Side-chain substitutions in a minibinder against CobW

A phenylalanine on a helix near the C-terminus was the most distinctive residue of the site on the target, cobalamin biosynthesis protein CobW from Streptosporangiaceae. The site also included an exposed strand edge and several other helices. All structures here were modeled, so every binding effect is a prediction rather than a measurement.

Target sequence: MSTPVVLIAGLHATARTAAVEALARQIGYATGLVLHGGDAEDDELSRAVLAHLAPLTPVHRAAEPPEVRGGAVCTAELAERVDPATARLPVDARTEEITTVVWHRLRPLHPARLFDAVDELVTTSVRSRGRFWLATRHERMLAWDAVAGIVSVEDAGPWLAALPQAAWEMVSPARRTAAALEWNEITGDRVQHLVFIGPDLDPGRITALLDSCLLTEAEQQAGPAAWAAYPDPFDPFLALQETV

Starting minibinder, 71 residues: GFIMVFRTRNGWKIYFPDNDVETDVPAEPNTEMTAFKEDKDDYYQVFVTLYKFTGGNVEVEYLTLKVLKKR

Here is the predicted structure of the unmutated complex.
Amino acid sequence: MSTPVVLIAGLHATARTAAVEALARQIGYATGLVLHGGDAEDDELSRAVLAHLAPLTPVHRAAEPPEVRGGAVCTAELAERVDPATARLPVDARTEEITTVVWHRLRPLHPARLFDAVDELVTTSVRSRGRFWLATRHERMLAWDAVAGIVSVEDAGPWLAALPQAAWEMVSPARRTAAALEWNEITGDRVQHLVFIGPDLDPGRITALLDSCLLTEAEQQAGPAAWAAYPDPFDPFLALQETV
Amino acid sequence: GFIMVFRTRNGWKIYFPDNDVETDVPAEPNTEMTAFKEDKDDYYQVFVTLYKFTGGNVEVEYLTLKVLKKR
């Protein structure tokens, strides 16, 4: 039996936006949430925000905290939530004034078109996260992680579909499970899977903007050798992240 | 405008596309640094804090940024 990782937070009206901007990642990583303070109206809106940011995480009131037992903290669940390759992303939802938009596609992304779209995508949403790939780096999983106009794009390693089958035995069970959930006979685990959360989001605009960044049929047919020649505004930042 | 953050072998960096400026983040956790960004006619002061959390065999590092409009 393991000890949960619990976040205790107050999300009342006067500080809710600031609290979300400061804690969005911690809310997503925690295996339990304790909501503190506020009146009934604040509590309902705060629960809606938490349900969108961490839909699989139980929310407790301060008067009814989760049961805590002695022993070591279970780091496996925390590791799965932190790792962009294994993190389970929120699903489409709309409650109160809060919307979660899921964009899930199999076609490659054009790096220059996506880079031009980043500003609108991350400044109009409060939180976004996911995994994606660029035509210029089709063997690499990229991790998208953004809060309120501040975005990180990181190289999260190769897609399993880009590895020889013998190398799969060296991939953790959690990583293999996550890949299997996305597996397609043609593309393997390669996926565009981005999620955007915020008040008053326009799902149609977000979807249309991201779809305009996908390769056209002609570009797709040109293949990886042609794709390698596309100008890639992400490359300076991704090149600095290479590790052994 | 947006702010891009990225982890390198030598630590975290912040990139401000609108200014084409890159700044290093101090490695010491819980140290606040200040940077500035320009977006159209407005100037913003950006306070950056590095959080480092270690639990058993898991290490989590992330930046939080607080943006304050100067005008």
């Amino acid at each position: 039996m393991s000890t949960p990782v619990v976040l205790i937070a107050g999300l009342h009206a006067t500080a809710r936006t600031a609290a979300v901007e400061a804690l969005a990642r911690q809310i997503g990583y925690a295996t339990g949430l304790v909501l503190h303070g506020g009146d009934a109206e604040d509590d309902e809106l705060s629960r809606a925000v938490l349900a969108h940011l961490a839909p699989l995480t139980p929310v407790h009131r301060a008067a009814e905290p989760p049961e805590v037992r002695g022993g070591a903290v279970c780091t496996a669940e925390l590791a799965e939530r932190v790792d962009p390759a294994t993190a389970r992303l929120p699903v489409d939802a709309r409650t109160e004034e809060i919307t979660t938009v899921v964009w899930h596609r199999l076609r490659p992304l054009h790096p220059a078109r996506l880079f031009d779209a980043v500003d609108e995508l991350v400044t109009t949403s409060v939180r976004s996260r996911g995994r994606f790939w660029l035509a210029t780096r089709h063997e690499r999983m990229l991790a998208w992680d953004a809060v309120a106009g501040i975005v990180s794009v990181e190289d999260a390693g190769p897609w399993l579909a880009a590895l020889p089958q013998a190398a799969w035995e060296m991939v953790s069970p959690a990583r293999r499970t996550a890949a299997a959930l996305e597996w397609n006979e043609i593309t393997g685990d390669r996926v565009q899977h981005l999620v955007f959360i915020g008040p008053d989001l326009d799902p149609g605009r977000i979807t249309a903007l991201l779809d305009s960044c996908l390769l056209t049929e002609a570009e797709q047919q040109a293949g990886p050798a042609a794709w390698a020649a596309y100008p890639d505004p992400f490359d300076p930042f991704l090149a600095l992240q290479e590790t052994v | 405008g947006f702010i891009m953050v990225f982890r390198t072998r030598n630590g975290w960096k912040i990139y401000f596309p609108d200014n084409d400026v890159e700044t290093d983040v101090p490695a010491e956790p819980n140290t606040e640094m200040t940077a500035f960004k320009e977006d159209k006619d407005d100037y913003y002061q950006v306070f950056v804090t590095l959080y480092k959390f270690t639990g058993g065999n898991v290490e989590v590092e992330y930046l939080t940024l607080k943006v304050l409009k100067k005008r």

The binder's first strand paired with the target's edge through backbone hydrogen bonds from Ile3 and Val5. Binder Met4, Phe6 and Tyr15 gathered around the target phenylalanine, Phe237, while binder Phe2 lay against the target helix bearing Phe115, Val118, Asp119 and Val122. Each round modified the incumbent, the best design so far, and was compared with it.

1. Gly1Met with Ile3Val left computed binding about the same. Met1, like the glycine, only grazed target Asp119 and Thr123. Val3 lost contact with target Ile150 but retained the hydrogen bonds to Gly149 and Val151, which involve only backbone atoms. The starting design remained the incumbent.

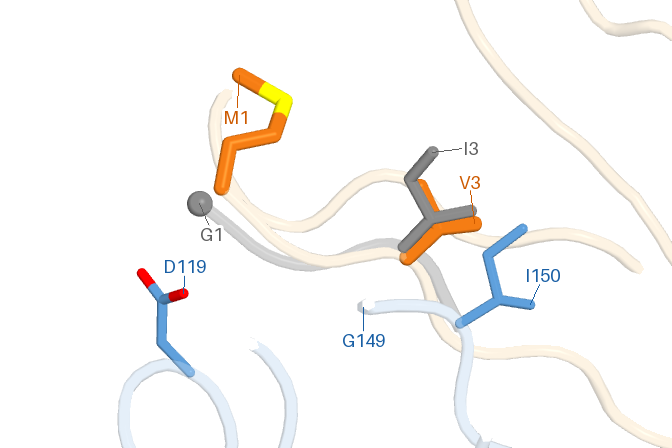
Gly1Met and Ile3Val beside target Asp119, Gly149 and Ile150, with old side chains gray, new ones orange and target residues blue. These views use one predicted model apiece and draw its polar contacts as dashes; the text follows the consensus of the predictions, so the two can differ.

2. Met4Arg sent computed binding sharply down. The methionine, on the first strand, had rested against target Val151 and Phe237, whereas the variant could not be placed reliably. A charged group was probably too costly to bury among those nonpolar residues.

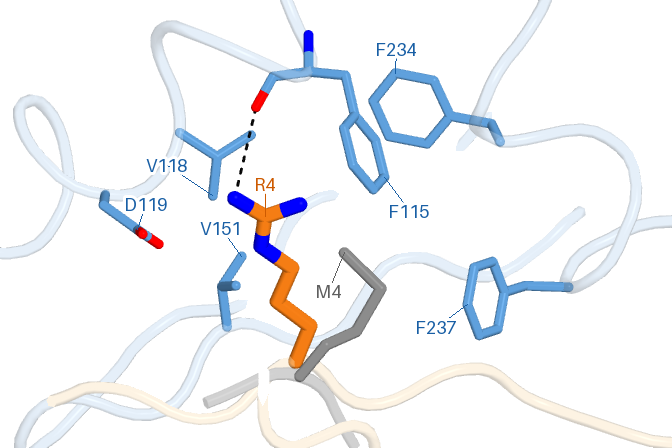
Met4Arg with target Phe115, Val151, Phe234 and Phe237.

3. With Phe2Lys and Thr8Met, computed binding also went far down, and no dependable complex emerged. Both were loop positions: Phe2 had covered the target patch around Val118 and Val122, and Thr8 had touched Leu240. Lysine on a largely hydrophobic patch was a plausible cause, but neither substitution was tested alone.

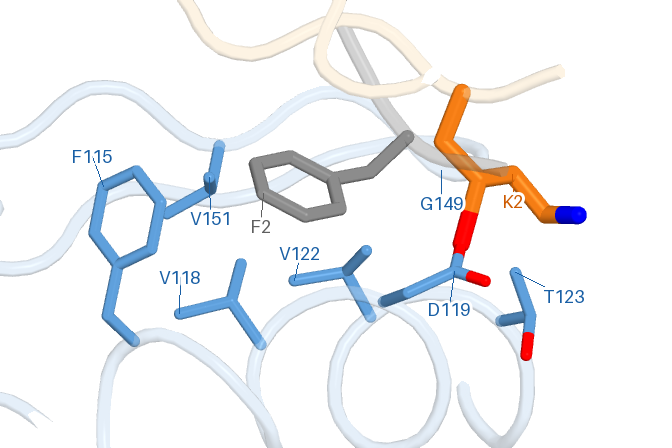
Phe2Lys with target Phe115, Val118, Asp119 and Val122.

4. Ile3Met made no appreciable difference to computed binding and was not kept. Although the binder shifted, methionine preserved both the backbone pairing and the contact with target Ile150, suggesting that this position tolerated different shapes.

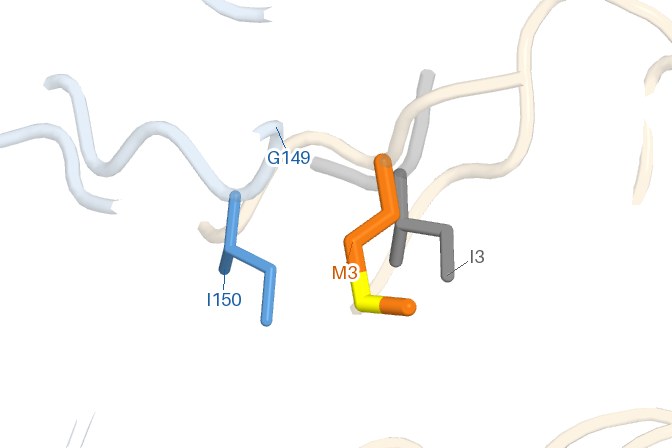
Ile3Met beside target Gly149 and Ile150.

5. Computed binding held steady with Arg7Ser and Tyr15Leu. Ser7 hydrogen-bonded to target Glu154, which the arginine had only brushed, and Leu15, on the second strand, took over the tyrosine's contact with target Phe237. The new hydrogen bonding came with no net advantage, and the incumbent stayed.

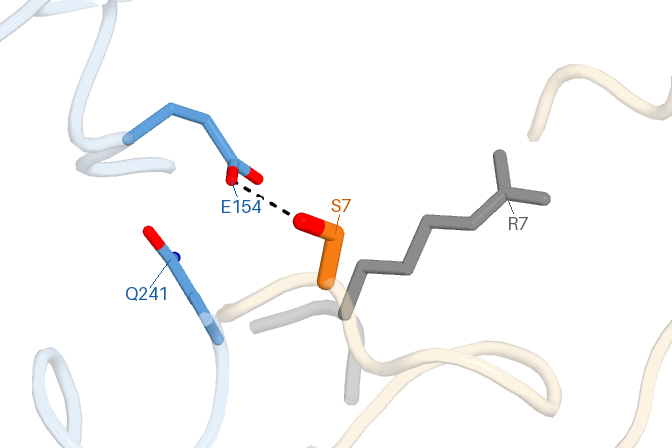
Arg7Ser near target Glu154 and Gln241.

6. Phe6Asn brought computed binding down. The ring, on the first strand, had leaned against target Phe237 and Leu240; with asparagine, the binder's placement was uncertain. A small polar amide was presumably a poor partner for those hydrophobic side chains.

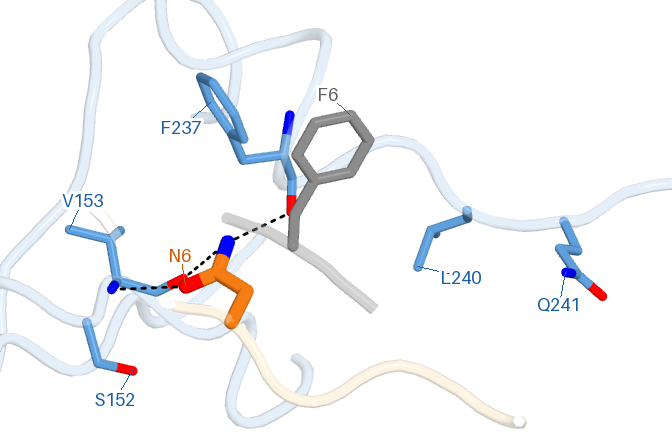
Phe6Asn with target Val153, Phe237 and Leu240.

7. Phe2Leu drove computed binding sharply up, and this design became the incumbent. Leucine kept the contacts with target Val118, Asp119 and Val122 but gave up Phe115 and Val151. As the binder shifted, its Met4 moved from target Phe237 to Phe115, and its Lys13 reached Phe237. The smaller side chain may have let the binder seat better, despite bringing binder Asp18 near the like charge of target Asp119. Met4 had moved similarly in the neutral rounds, so that move alone did not explain the gain.

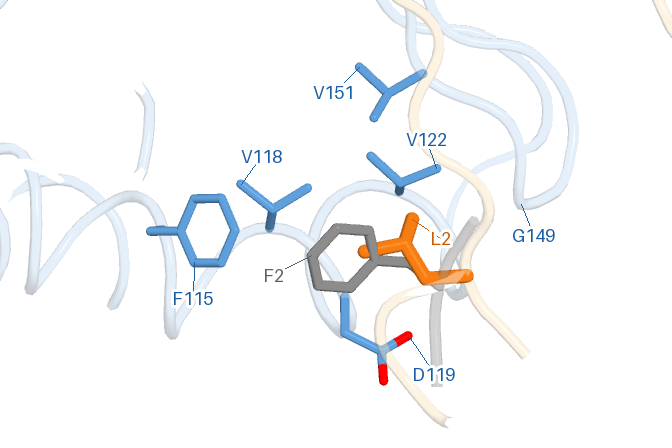
Phe2Leu with target Phe115, Val118, Asp119 and Val122.

8. After Arg7Phe and Phe36Tyr, computed binding went down. In the new incumbent, Arg7 formed a salt bridge with target Glu154; phenylalanine lay against Ser152 and Glu154 but could not pair with the charge. On the fourth strand, Tyr36 lost a faint contact with target Ile150. The missing salt bridge may have mattered, though the two effects were not separated.

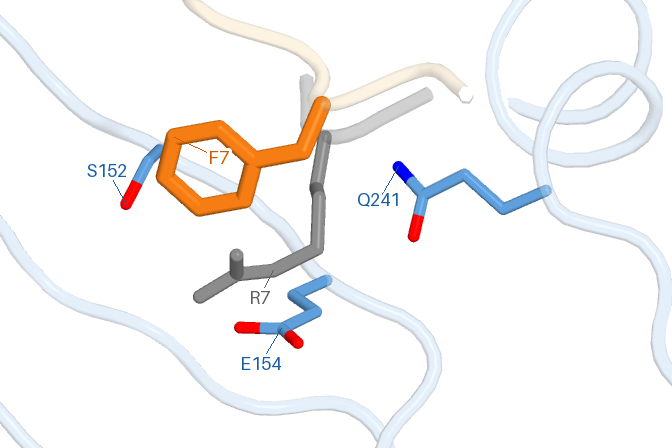
Arg7Phe beside target Ser152, Glu154 and Gln241.

9. Ile3Thr together with Glu32Arg took computed binding up by a large margin, and both were carried forward. Thr3 maintained the strand pairing and the contact with target Ile150. On the fourth strand, Glu32 had scarcely reached target Tyr29, whereas Arg32 met Pro84 and formed a salt bridge with Glu154. Binder Arg9 also gained a backbone hydrogen bond with target Leu240. Charge complementarity offered a reasonable explanation, but the credit belonged to the pair.

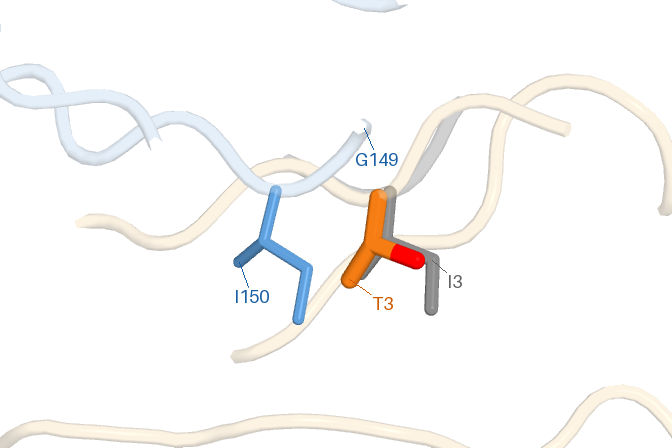
Ile3Thr next to target Gly149 and Ile150.

10. Computed binding went steeply down with Gly1Arg and Phe6Met. Position 1 stayed at the fringe of the interface. Met6 touched target Phe237 and Leu240 but lacked the ring's contact with Val153, and binder Val5 lost its backbone pairing with that same residue. This hinted at a loosened strand, without excluding a contribution from Arg1.

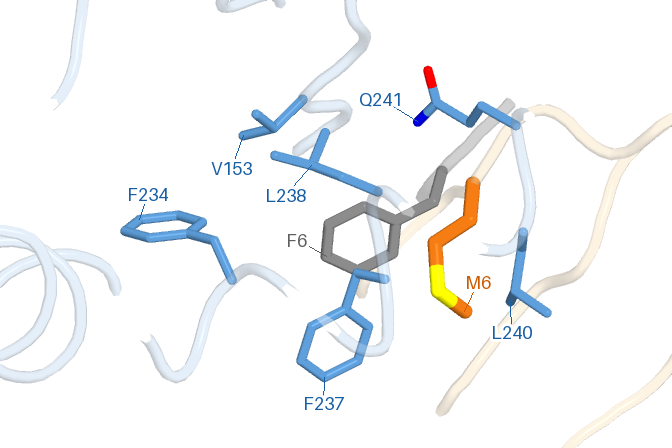
Phe6Met among target Val153, Phe237 and Leu240.

11. Thr8Gln left computed binding essentially unchanged. Glutamine stayed against target Leu240 and added a hydrogen bond to the backbone of Phe237, while binder Lys13 lost touch with Leu240. The new bond may merely have replaced one with water. Thr8 was retained.

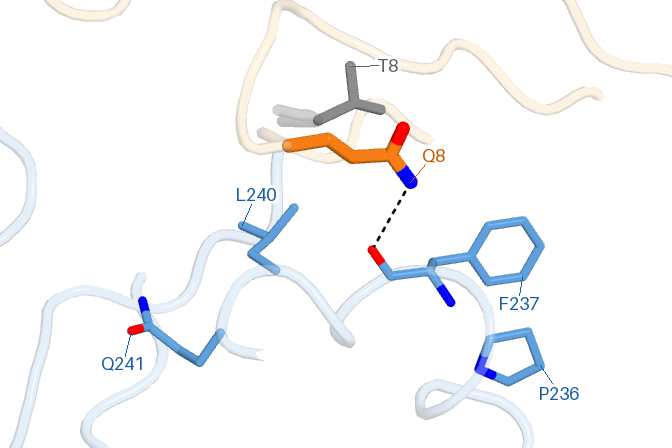
Thr8Gln near target Pro236, Phe237 and Leu240.

12. Phe6Leu alone pulled computed binding far down. Leucine still met target Phe237 but not Val153, and the pairing of binder Val5 with Val153 again disappeared. Binder Leu2 and Met4 also lost target Val122 and Phe115, respectively. Hydrophobicity was apparently insufficient here without the reach and flat shape of the ring.

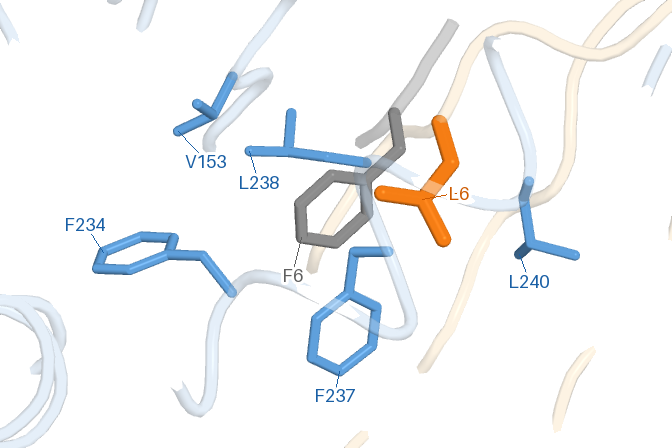
Phe6Leu with target Val153, Phe234 and Phe237.

13. Tyr15Arg and Lys37Met sent computed binding a long way down. Arg15 still lay against target Phe237, but Met37 kept only a trace of the lysine's contact with Ile150, and binder Phe6 and Lys13 lost target Val153 and Phe237, respectively. Since leucine had been tolerated at position 15 in round 5, charge seemed a likelier problem than loss of the ring, though Lys37Met could also have been responsible.

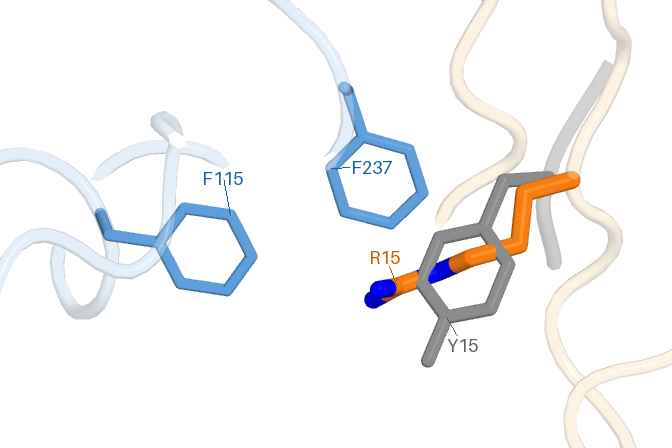
Tyr15Arg beside target Phe115 and Phe237.

14. With Phe36Arg, computed binding stayed about level, and the incumbent stood. The phenylalanine had rested on target Glu21 and Ala22, whereas arginine only skimmed Ala22 and Ile150. The ring's contact with that helix therefore appeared to contribute little.

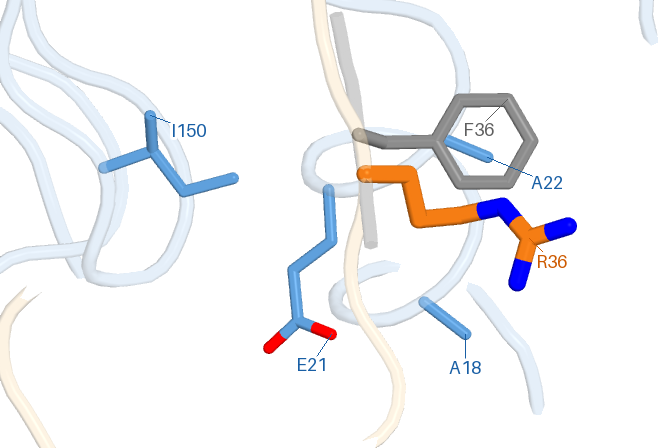
Phe36Arg near target Ala18, Glu21, Ala22 and Ile150.

15. Phe6Ala drove computed binding sharply down. A methyl group made only glancing contact with target Phe237 and did not reach Val153. As with methionine and leucine, binder Val5 lost its pairing with Val153, supporting the inference that the ring helped hold this stretch of strand in place.

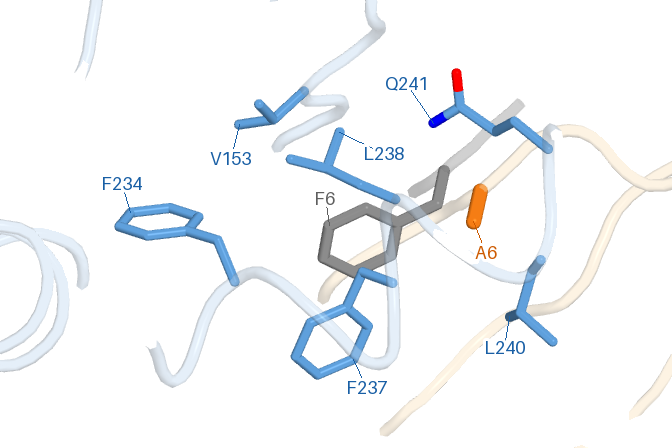
Phe6Ala among target Val153, Phe237 and Leu240.

16. Under Val5Tyr and Phe53Met, computed binding went far down. Tyr5 kept the backbone pairing and added contacts, including a hydrogen bond to target Arg25. On the fifth strand, Met53 held target Leu78 and Ala79 but lost Val82, while binder Leu2 and Val58 lost target Val122 and Thr75, respectively. Either the tyrosine's bulk or the poorer coverage by methionine could have outweighed the additions.

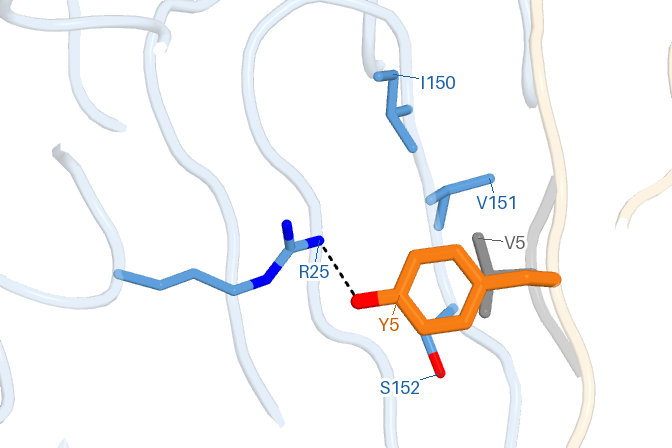
Val5Tyr with target Arg25, Ile150, Val151 and Ser152.

The best design overall was the incumbent from round 9, carrying Phe2Leu, Ile3Thr and Glu32Arg. Its computed binding was far above that of the starting design, and its interface was predicted with confidence.

Final sequence: GLTMVFRTRNGWKIYFPDNDVETDVPAEPNTRMTAFKEDKDDYYQVFVTLYKFTGGNVEVEYLTLKVLKKR

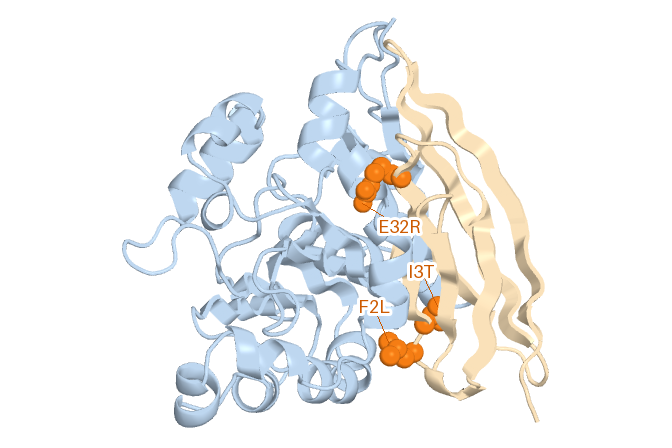
The whole final complex, with the target pale blue, the binder pale orange and the side chains that differ from the start as orange spheres.

The predictions favored a binder whose first strand paired, through positions 3 and 5, with target Gly149, Val151 and Val153, with well-fitted hydrophobic side chains alongside. Position 2 did better with leucine than phenylalanine against target Val118 and Val122, and position 4 suited methionine between target Phe115 and Val151. Position 6 favored phenylalanine, spanning target Val153 and Phe237, over every alternative tried.

Around this core, the favored design had an uncharged residue at position 15 beside target Phe237, and it combined Thr3 with an Arg32 that reached target Glu154. It also kept Val5, Lys37 and Phe53, although these were tested only in paired substitutions. Positions 3, 8 and 36 allowed some variation. The predictions argued against arginine at position 4 and loss of the ring at position 6, and, less certainly, against positive charge at position 2 or 15 and a bulky residue at position 5.